# Substitutions in a minibinder against 2-C-methyl-D-erythritol 2,4-cyclodiphosphate synthase

Target, bacterial 2-C-methyl-D-erythritol 2,4-cyclodiphosphate synthase: MALRIGHGFDIHRVVTGRALVLGGVTIPWDRGLEGHSDADALLHAITDAILGALALGDIGQWFPPGDERYRGIASGLLLRAVLDDPRVTPWQVVNLDATVLAERPRLAPHRPAMCQAIARLLGVPMEVISVKATTCEGTDAIGRGEAIAAHAVVLLERRG

Starting minibinder: MSEELERAVDNFRFALELAQRFLDDAKNNKGGPTPETQRYVMEFYADEIEKAFDELNFSDDDDADIKRLYREFKDAADRFLNR

A model of the two together, with the target as the first chain:
């Protein structure tokens, strides 16, 4: 029985004039994240974790930042494109653990919706999805409110 | 066509392509996701395609082909989800 572990990390600048999307959920806030897609740092980290587990590169190799086809696209669609690839479909997600690093906004009220959206995207029960949030105690770019980052770890198992 | 409309059209086509591939694979049942998982994923695609289509409704008459593609997808998705 083959198991693969993967890790992903992503960070985006906080900017005005964009909606904040994390984990496939639009979060009420007066700011959002800069990026070519919808800049969903959590889904990008999850996508990188899956790609990393299978040694298939990273999200930037699959969806180059300069490629106009992906401008403004929902990151959930990028994740599904990876999940539907023949090199990935033989594998199922066993569980996922993620941490969002953000000084603001408060993410705790949105955690259940994020877990549900991620579970739907991955096709797994919510019980195997964990999303945590932490600040950086005011100590760096994230603590100054200038960026939001995410880490994700995924365990994959080859289907029977 | 405005830049916003072009983006919305590109997003709609991308989402539709992914959804159609998933639907085709599910019909072939090649050892892939369970029926429960297939339902969850098709619901995700239906939501995203509806959002992408709603952004296109910004223009009344320009997108007859897009409206047809959306209706065809919606009919196919409904048949799949109700099987």

All structures and binding effects here are computed estimates that have yet to be tested experimentally.

## Y40W + Y45F + E48F

Variant Y40W + Y45F + E48F had far lower predicted affinity than the parent sequence (the best design so far, here the starting one). On binder helix 2, Tyr45 had rested against target Leu77 and Arg80 and hydrogen-bonded to Asp84, while Tyr40 and Glu48 only grazed the target. The mutant could not be placed reliably. Losing the tyrosine hydroxyl or adding bulk nearby may have been responsible.

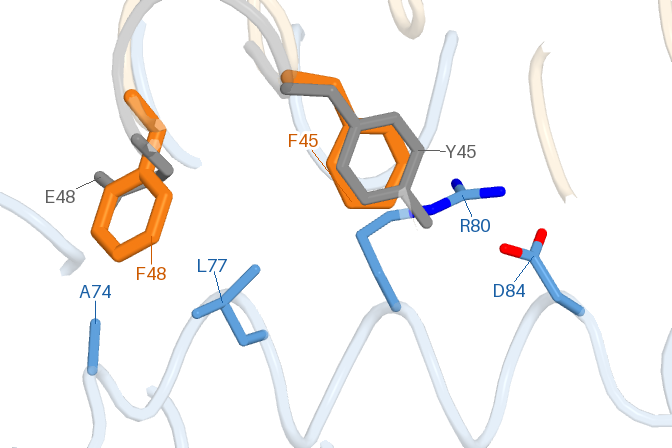
Y45F and E48F overlaid on the parent's pose near target Leu77, Arg80 and Asp84, with old side chains gray, new ones orange and target residues blue. These views use one predicted model apiece and draw its polar contacts as dashes; the description keeps to bonds found in a majority of the models.

## E3Q + F44H

The predicted effect of E3Q + F44H on binding was strongly negative, and no dependable pose emerged. Binder Glu3 had made no lasting contact, whereas Phe44 on helix 2 had lain against target Gly76, Leu77, Arg80 and Leu121. The smaller, more polar histidine was the likelier culprit on this largely nonpolar patch.

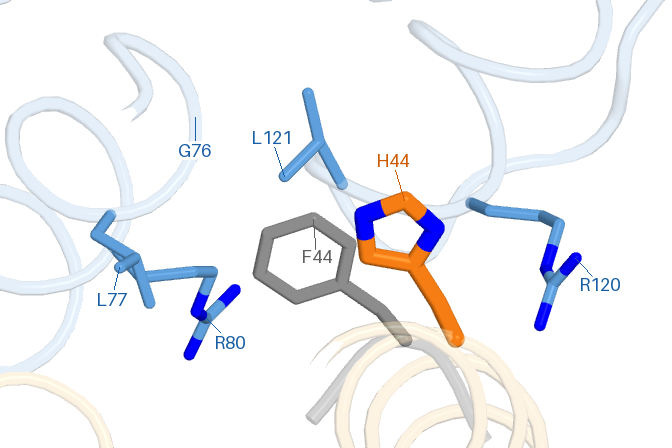
F44H overlaid on the parent's pose near target Gly76, Leu77, Arg80 and Leu121.

## V41I

The V41I mutant was predicted to engage the target about as strongly as the parent sequence, and was not kept. Valine and isoleucine at this helix 2 position both leaned on target Arg80, so the extra carbon found no new partner.

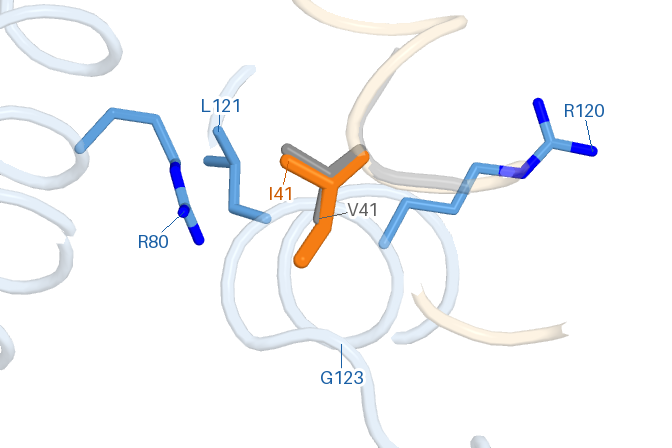
V41I with target Arg80, Arg120, Leu121 and Gly123.

## E3Q + E43P + F44D

E3Q + E43P + F44D probably impaired binding severely, judging by the prediction, which gave no credible pose. Binder Glu43 had only brushed target Arg120, but proline there could distort helix 2. Aspartate also put a charge where Phe44 had covered target Leu77 and Leu121. Either change could explain the loss.

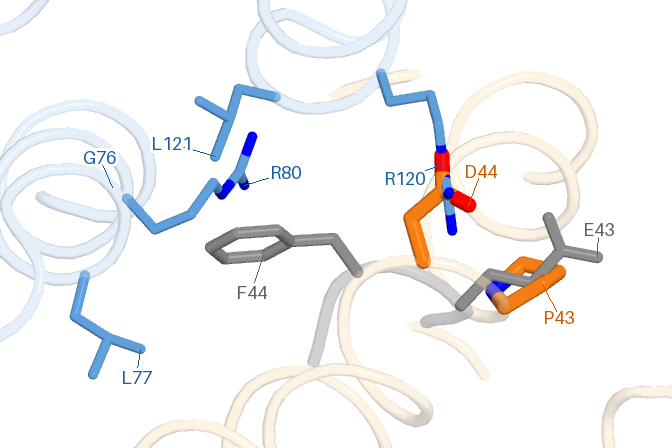
F44D and E43P overlaid on the parent's pose near target Leu77, Arg120 and Leu121.

## D25K

Predicted binding under D25K was improved, and this mutant became the parent sequence. Asp25 on binder helix 1 had no stable partner, while lysine just reached target Asp84. With so light a contact, the benefit may have come from replacing a negative charge with a positive one near that carboxylate.

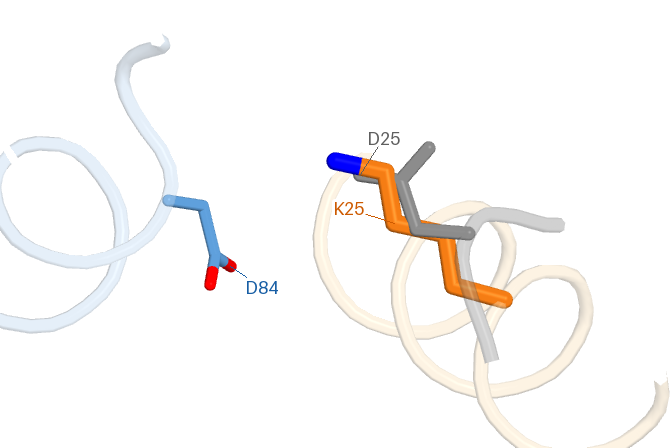
D25K beside target Asp84.

## R7G + F14L

Variant R7G + F14L had lower predicted affinity than the parent sequence. On binder helix 1, Arg7 had lain against target Arg71 despite their like charges, and glycine gave up that contact. Phe14 had touched target Tyr70 and Ile73, but leucine kept only Tyr70. Reduced packing, or glycine loosening the helix, may have outweighed any relief from repulsion.

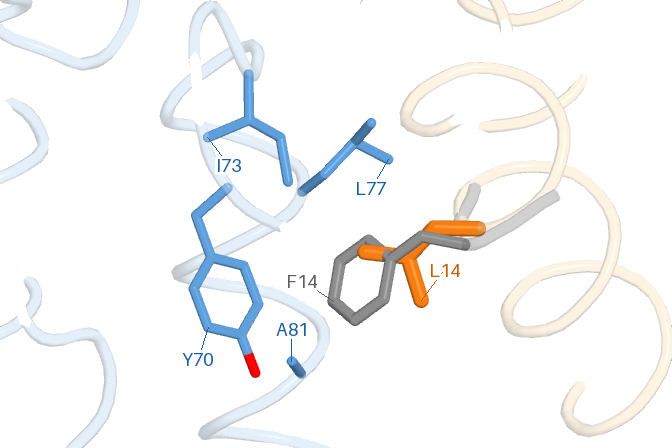
F14L with target Tyr70, Ile73, Leu77 and Ala81.

## D10N + G32Y

The computed effect of D10N + G32Y on binding was positive, and both substitutions were carried forward. Neither binder position had held a steady contact before. On helix 1, Asn10 hydrogen-bonded to the backbone of target Glu68 and Arg71, plausibly because an amide can donate hydrogen bonds where aspartate cannot. In the binder's loop, Tyr32 bonded to target Arg159 and the Thr89 backbone, and also lay against Arg159.

Nearby, binder Arg7 moved from target Arg71 to Gly72, and binder Asn11 traded its backbone bond with Arg71 for bonds with Gly72 and Ala74. The gain could not be assigned to either substitution alone.

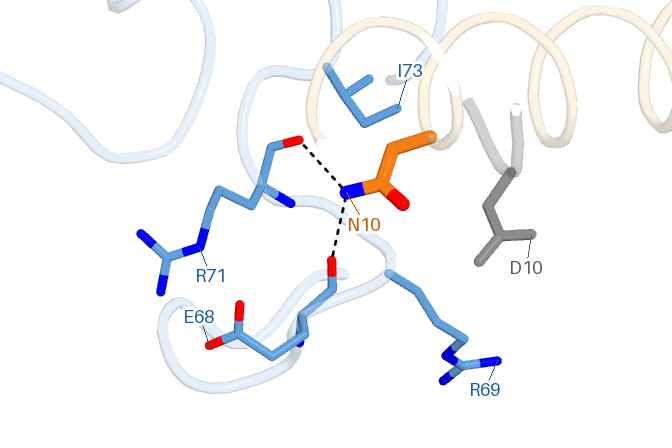
D10N with target Glu68, Arg69, Arg71 and Ile73.

## L18V + Y32F

The L18V + Y32F mutant engaged the target far less strongly in the prediction than the parent sequence did. Leu18 on binder helix 1 had covered target Leu77 and Ala81; the shorter valine touched Arg80 and Ala81 instead. Phe32, lacking a hydroxyl, retained none of the tyrosine's contacts. Binder Asn10 also lost its backbone bonds and Arg7 returned to target Arg71, suggesting that the disturbance spread along the helix.

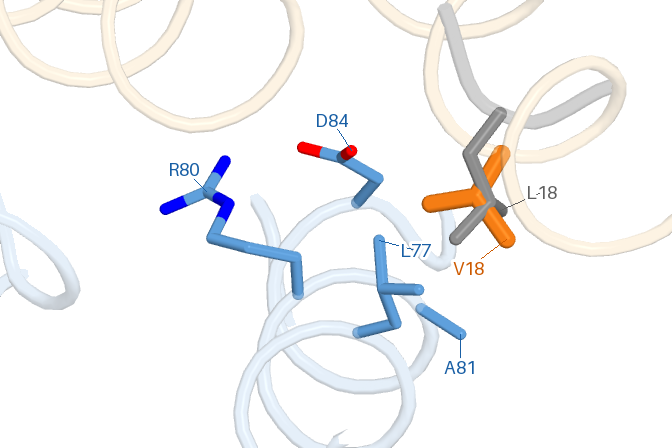
L18V with target Leu77, Arg80, Ala81 and Asp84.

## D47E

D47E probably made no difference to binding, according to the model, and was not retained. Asp47 on binder helix 2 had formed a salt bridge with target Arg120 in the starting design, but had no steady partner in the current parent sequence. The longer glutamate found none either.

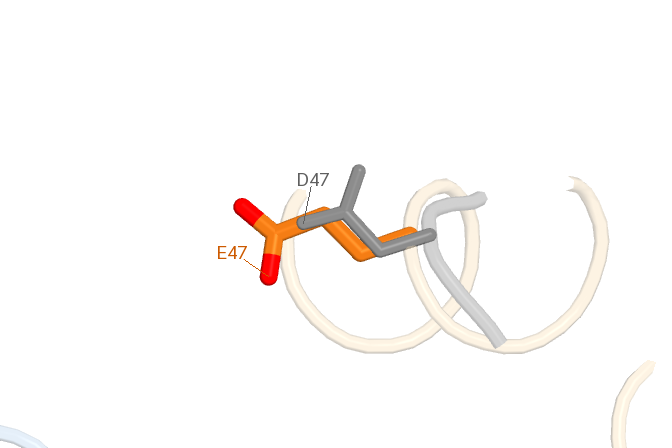
D47E, with no target residue near enough to be drawn.

## F22M + F44I + E48L

Predicted binding under F22M + F44I + E48L was greatly impaired, leaving no trustworthy pose. Binder Phe22 had skimmed target Arg80 and Asp84, and Glu48 had rested on Leu77. Isoleucine kept position 44 hydrophobic, but its branched shape may have fitted poorly where the flat ring had covered target Gly76. The other substitutions could also have contributed.

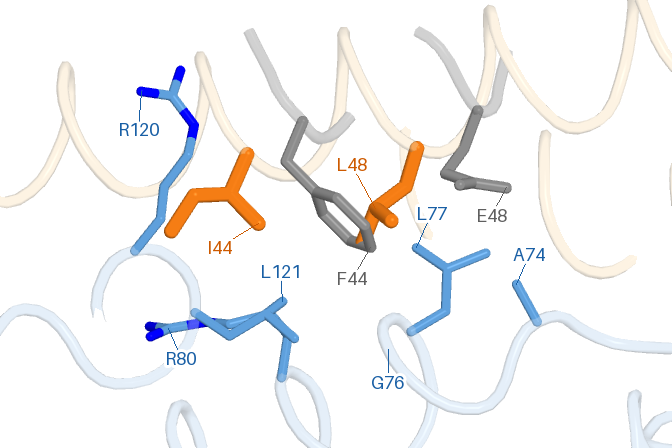
F44I and E48L near target Gly76, Leu77, Arg80 and Leu121.

## A15I + K25R + T37S

Variant A15I + K25R + T37S had lower computed affinity than the parent sequence. Binder positions 15 and 37 kept their respective contacts with target Leu77 and Gly123. Lys25 had been bonding to the backbone of target Asp84. Arginine formed a salt bridge with Asp84 and touched Thr89, but also approached the positively charged Arg80 and Arg159.

Elsewhere, binder Glu4 paired with target Arg71, but Arg7 moved close to that same arginine and Asn10 lost its backbone bonds. Repulsion and lost hydrogen bonds may have outweighed the new salt bridges.

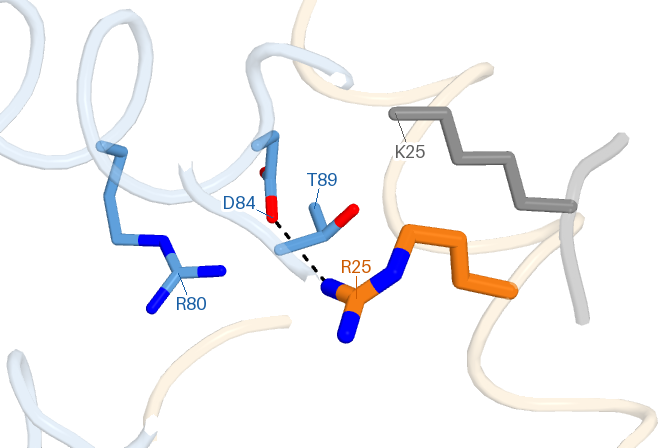
K25R with target Arg80, Asp84 and Thr89.

## A15P + L18M + Y40R

The modelled effect of A15P + L18M + Y40R on binding was strongly negative. Binder Pro15 still touched target Leu77, Met18 added Arg80 to leucine's contacts, and position 40 shifted from target Arg120 to Gly123 and Val124. These contacts did not explain the drop. Proline may have strained helix 1, and the new arginine may have been unwelcome near Arg120.

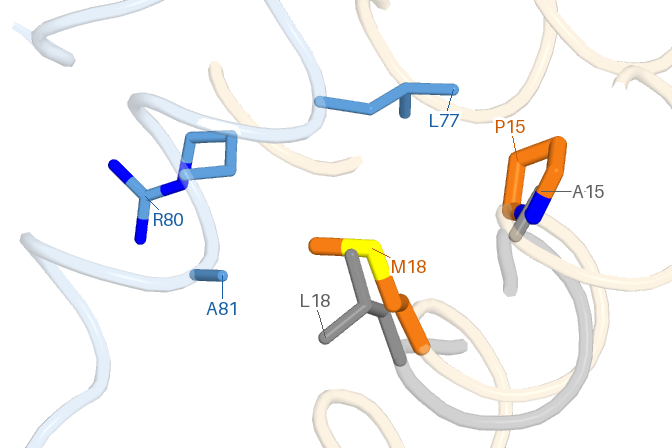
L18M and A15P with target Leu77, Arg80 and Ala81.

## N11M + L18V + V41D

The N11M + L18V + V41D mutant was predicted to engage the target far more weakly than the parent sequence, and its placement was uncertain. Binder Asn11 had touched target Ile73 and bonded to the Gly72 and Ala74 backbone, bonds that a methionine side chain could not replace. Valine again shortened Leu18, and aspartate removed Val41's nonpolar surface beside target Arg80. Any of these could have mattered.

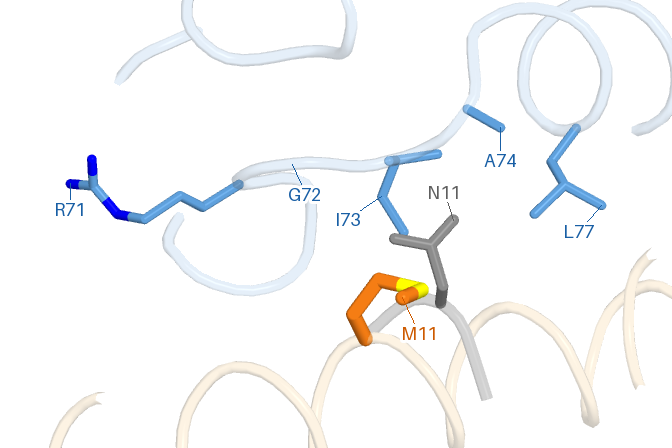
N11M overlaid on the parent's pose near target Gly72, Ile73 and Ala74.

## Y32D + Y45I

Y32D + Y45I probably impaired binding greatly, and the model offered no convincing pose. Binder Tyr32 had engaged target Thr89 and Arg159, while Tyr45 had spanned Leu77, Arg80 and Asp84. Both had combined ring packing with hydrogen bonding. Aspartate was presumably too short to stand in, and isoleucine had no hydroxyl.

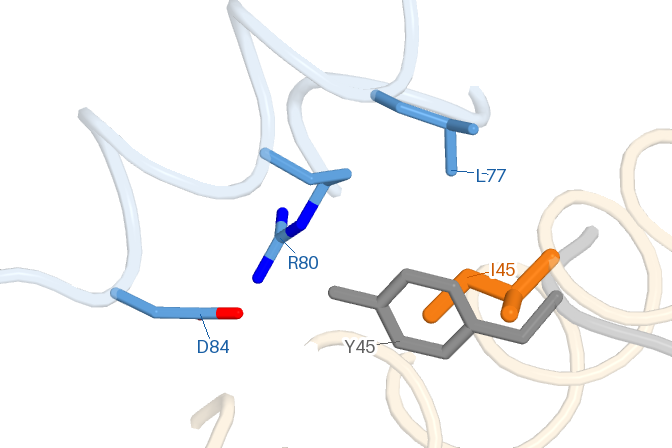
Y45I with target Leu77, Arg80 and Asp84.

## V9L + V41F

Predicted binding under V9L + V41F was improved, making this mutant the parent sequence. Position 9 on binder helix 1 made no steady target contact before or after. Phe41 kept valine's contact with target Arg80 and extended to Leu122 and Gly123. The ring's reach, which isoleucine had lacked, was the likelier explanation, although Leu9 was not tested separately.

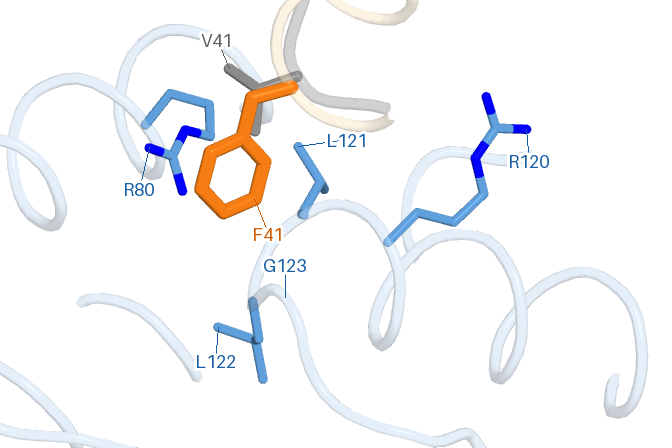
V41F with target Arg80, Leu122 and Gly123.

## L16V + D47E

Variant L16V + D47E had a predicted affinity similar to that of the parent sequence, and was set aside. Binder position 16 stayed out of contact. This time Glu47 formed a salt bridge with target Arg120, which binder Phe44 also touched. An exposed charge pair may be worth little because water competes for both partners.

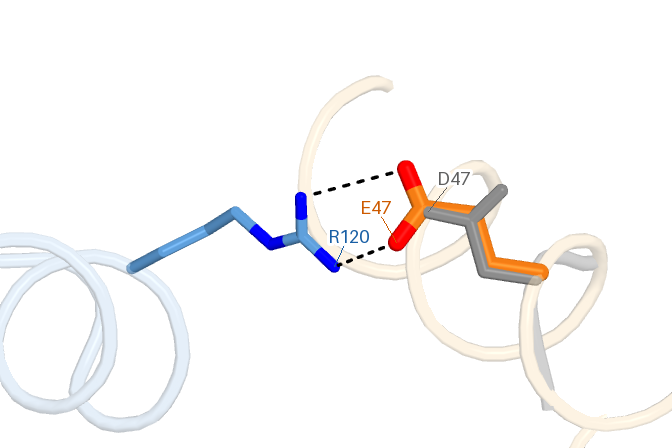
D47E beside target Arg120.

## R7V + E48I + D63N

The computed effect of R7V + E48I + D63N on binding was neutral, so the parent sequence stayed. Binder Val7 preserved the contact with target Gly72, Ile48 preserved that with Leu77, and loop position 63 remained without a partner. Binder Asn10 additionally touched target Ile73. The original charges at positions 7 and 48 therefore seemed dispensable.

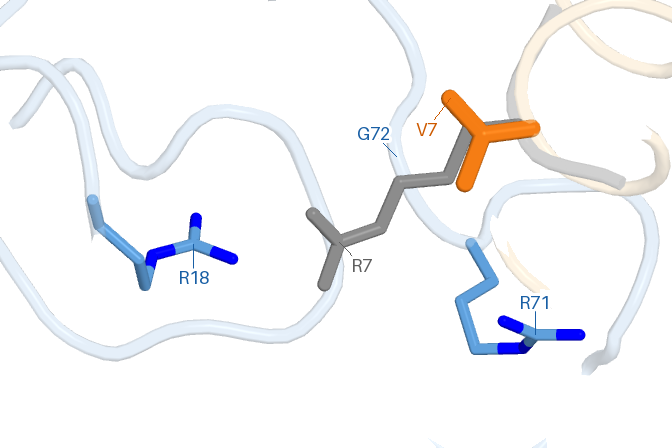
R7V with target Arg18, Arg71 and Gly72.

## P33D + Y40S + D47E

The P33D + Y40S + D47E mutant was predicted to engage the target more strongly than the parent sequence, and all its substitutions were kept. Binder loop position 33 had no steady contact in either form, and Ser40 grazed target Arg120 as tyrosine had. Glu47 again paired with Arg120, while binder Tyr32 gained packing against target Thr89 and Pro90.

Because D47E had brought no predicted gain before, the other substitutions probably contributed. Replacing Pro33 may have let the neighboring tyrosine settle, but no mutant isolated that effect.

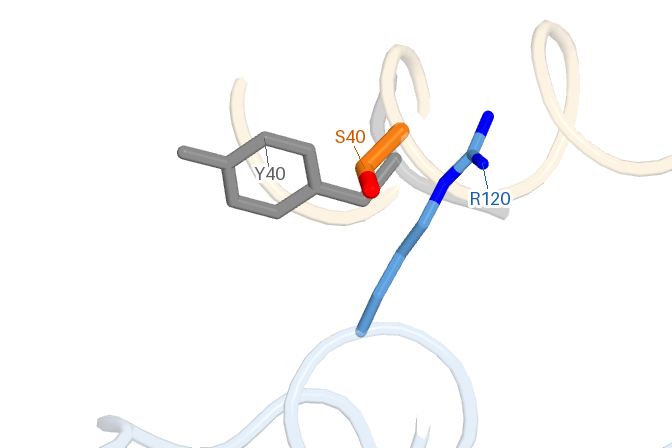
Y40S beside target Arg120.

## The final design

That last mutant was the best overall, with a confidently modelled interface and far better predicted binding than the start. It carried V9L + D10N + D25K + G32Y + P33D + Y40S + V41F + D47E.

Final minibinder: MSEELERALNNFRFALELAQRFLDKAKNNKGYDTPETQRSFMEFYAEEIEKAFDELNFSDDDDADIKRLYREFKDAADRFLNR

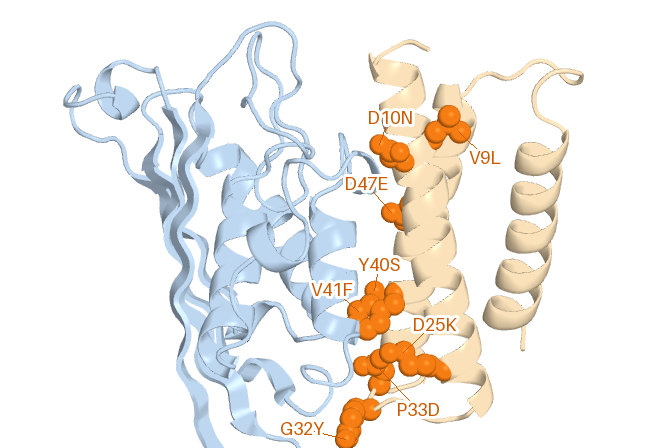
The final complex, with the target pale blue, the binder pale orange and the substituted side chains as orange spheres.

## What this target wants from a binder

The predictions favored hydrophobic coverage of the target helix carrying Leu77, Arg80 and Ala81, supplied by binder Phe14, Ala15, Leu18, Phe44 and Tyr45. Tyr45 also hydrogen-bonded to target Arg80 and Asp84, and Phe41 extended the packing to Gly123. Every mutant replacing Leu18, Phe44 or Tyr45 fared far worse, though always alongside other substitutions.

Around that core, the models favored amides at binder positions 10 and 11 to bond with the target backbone between Glu68 and Ala74, and tyrosine at 32 against target Thr89, Pro90 and Arg159. Lysine at 25, near target Asp84, was the only substitution shown to raise predicted binding by itself. Binder Glu6 and Glu47 paired with target Arg71 and Arg120, although the latter bridge seemed to add little. Position 40 accepted a small serine, while 7 and 48 tolerated valine and isoleucine.

The predictions argued against shrinking the core side chains or making them polar, removing the hydroxyls of Tyr32 and Tyr45, placing proline within the helices, and pushing positive charge toward the target's arginines.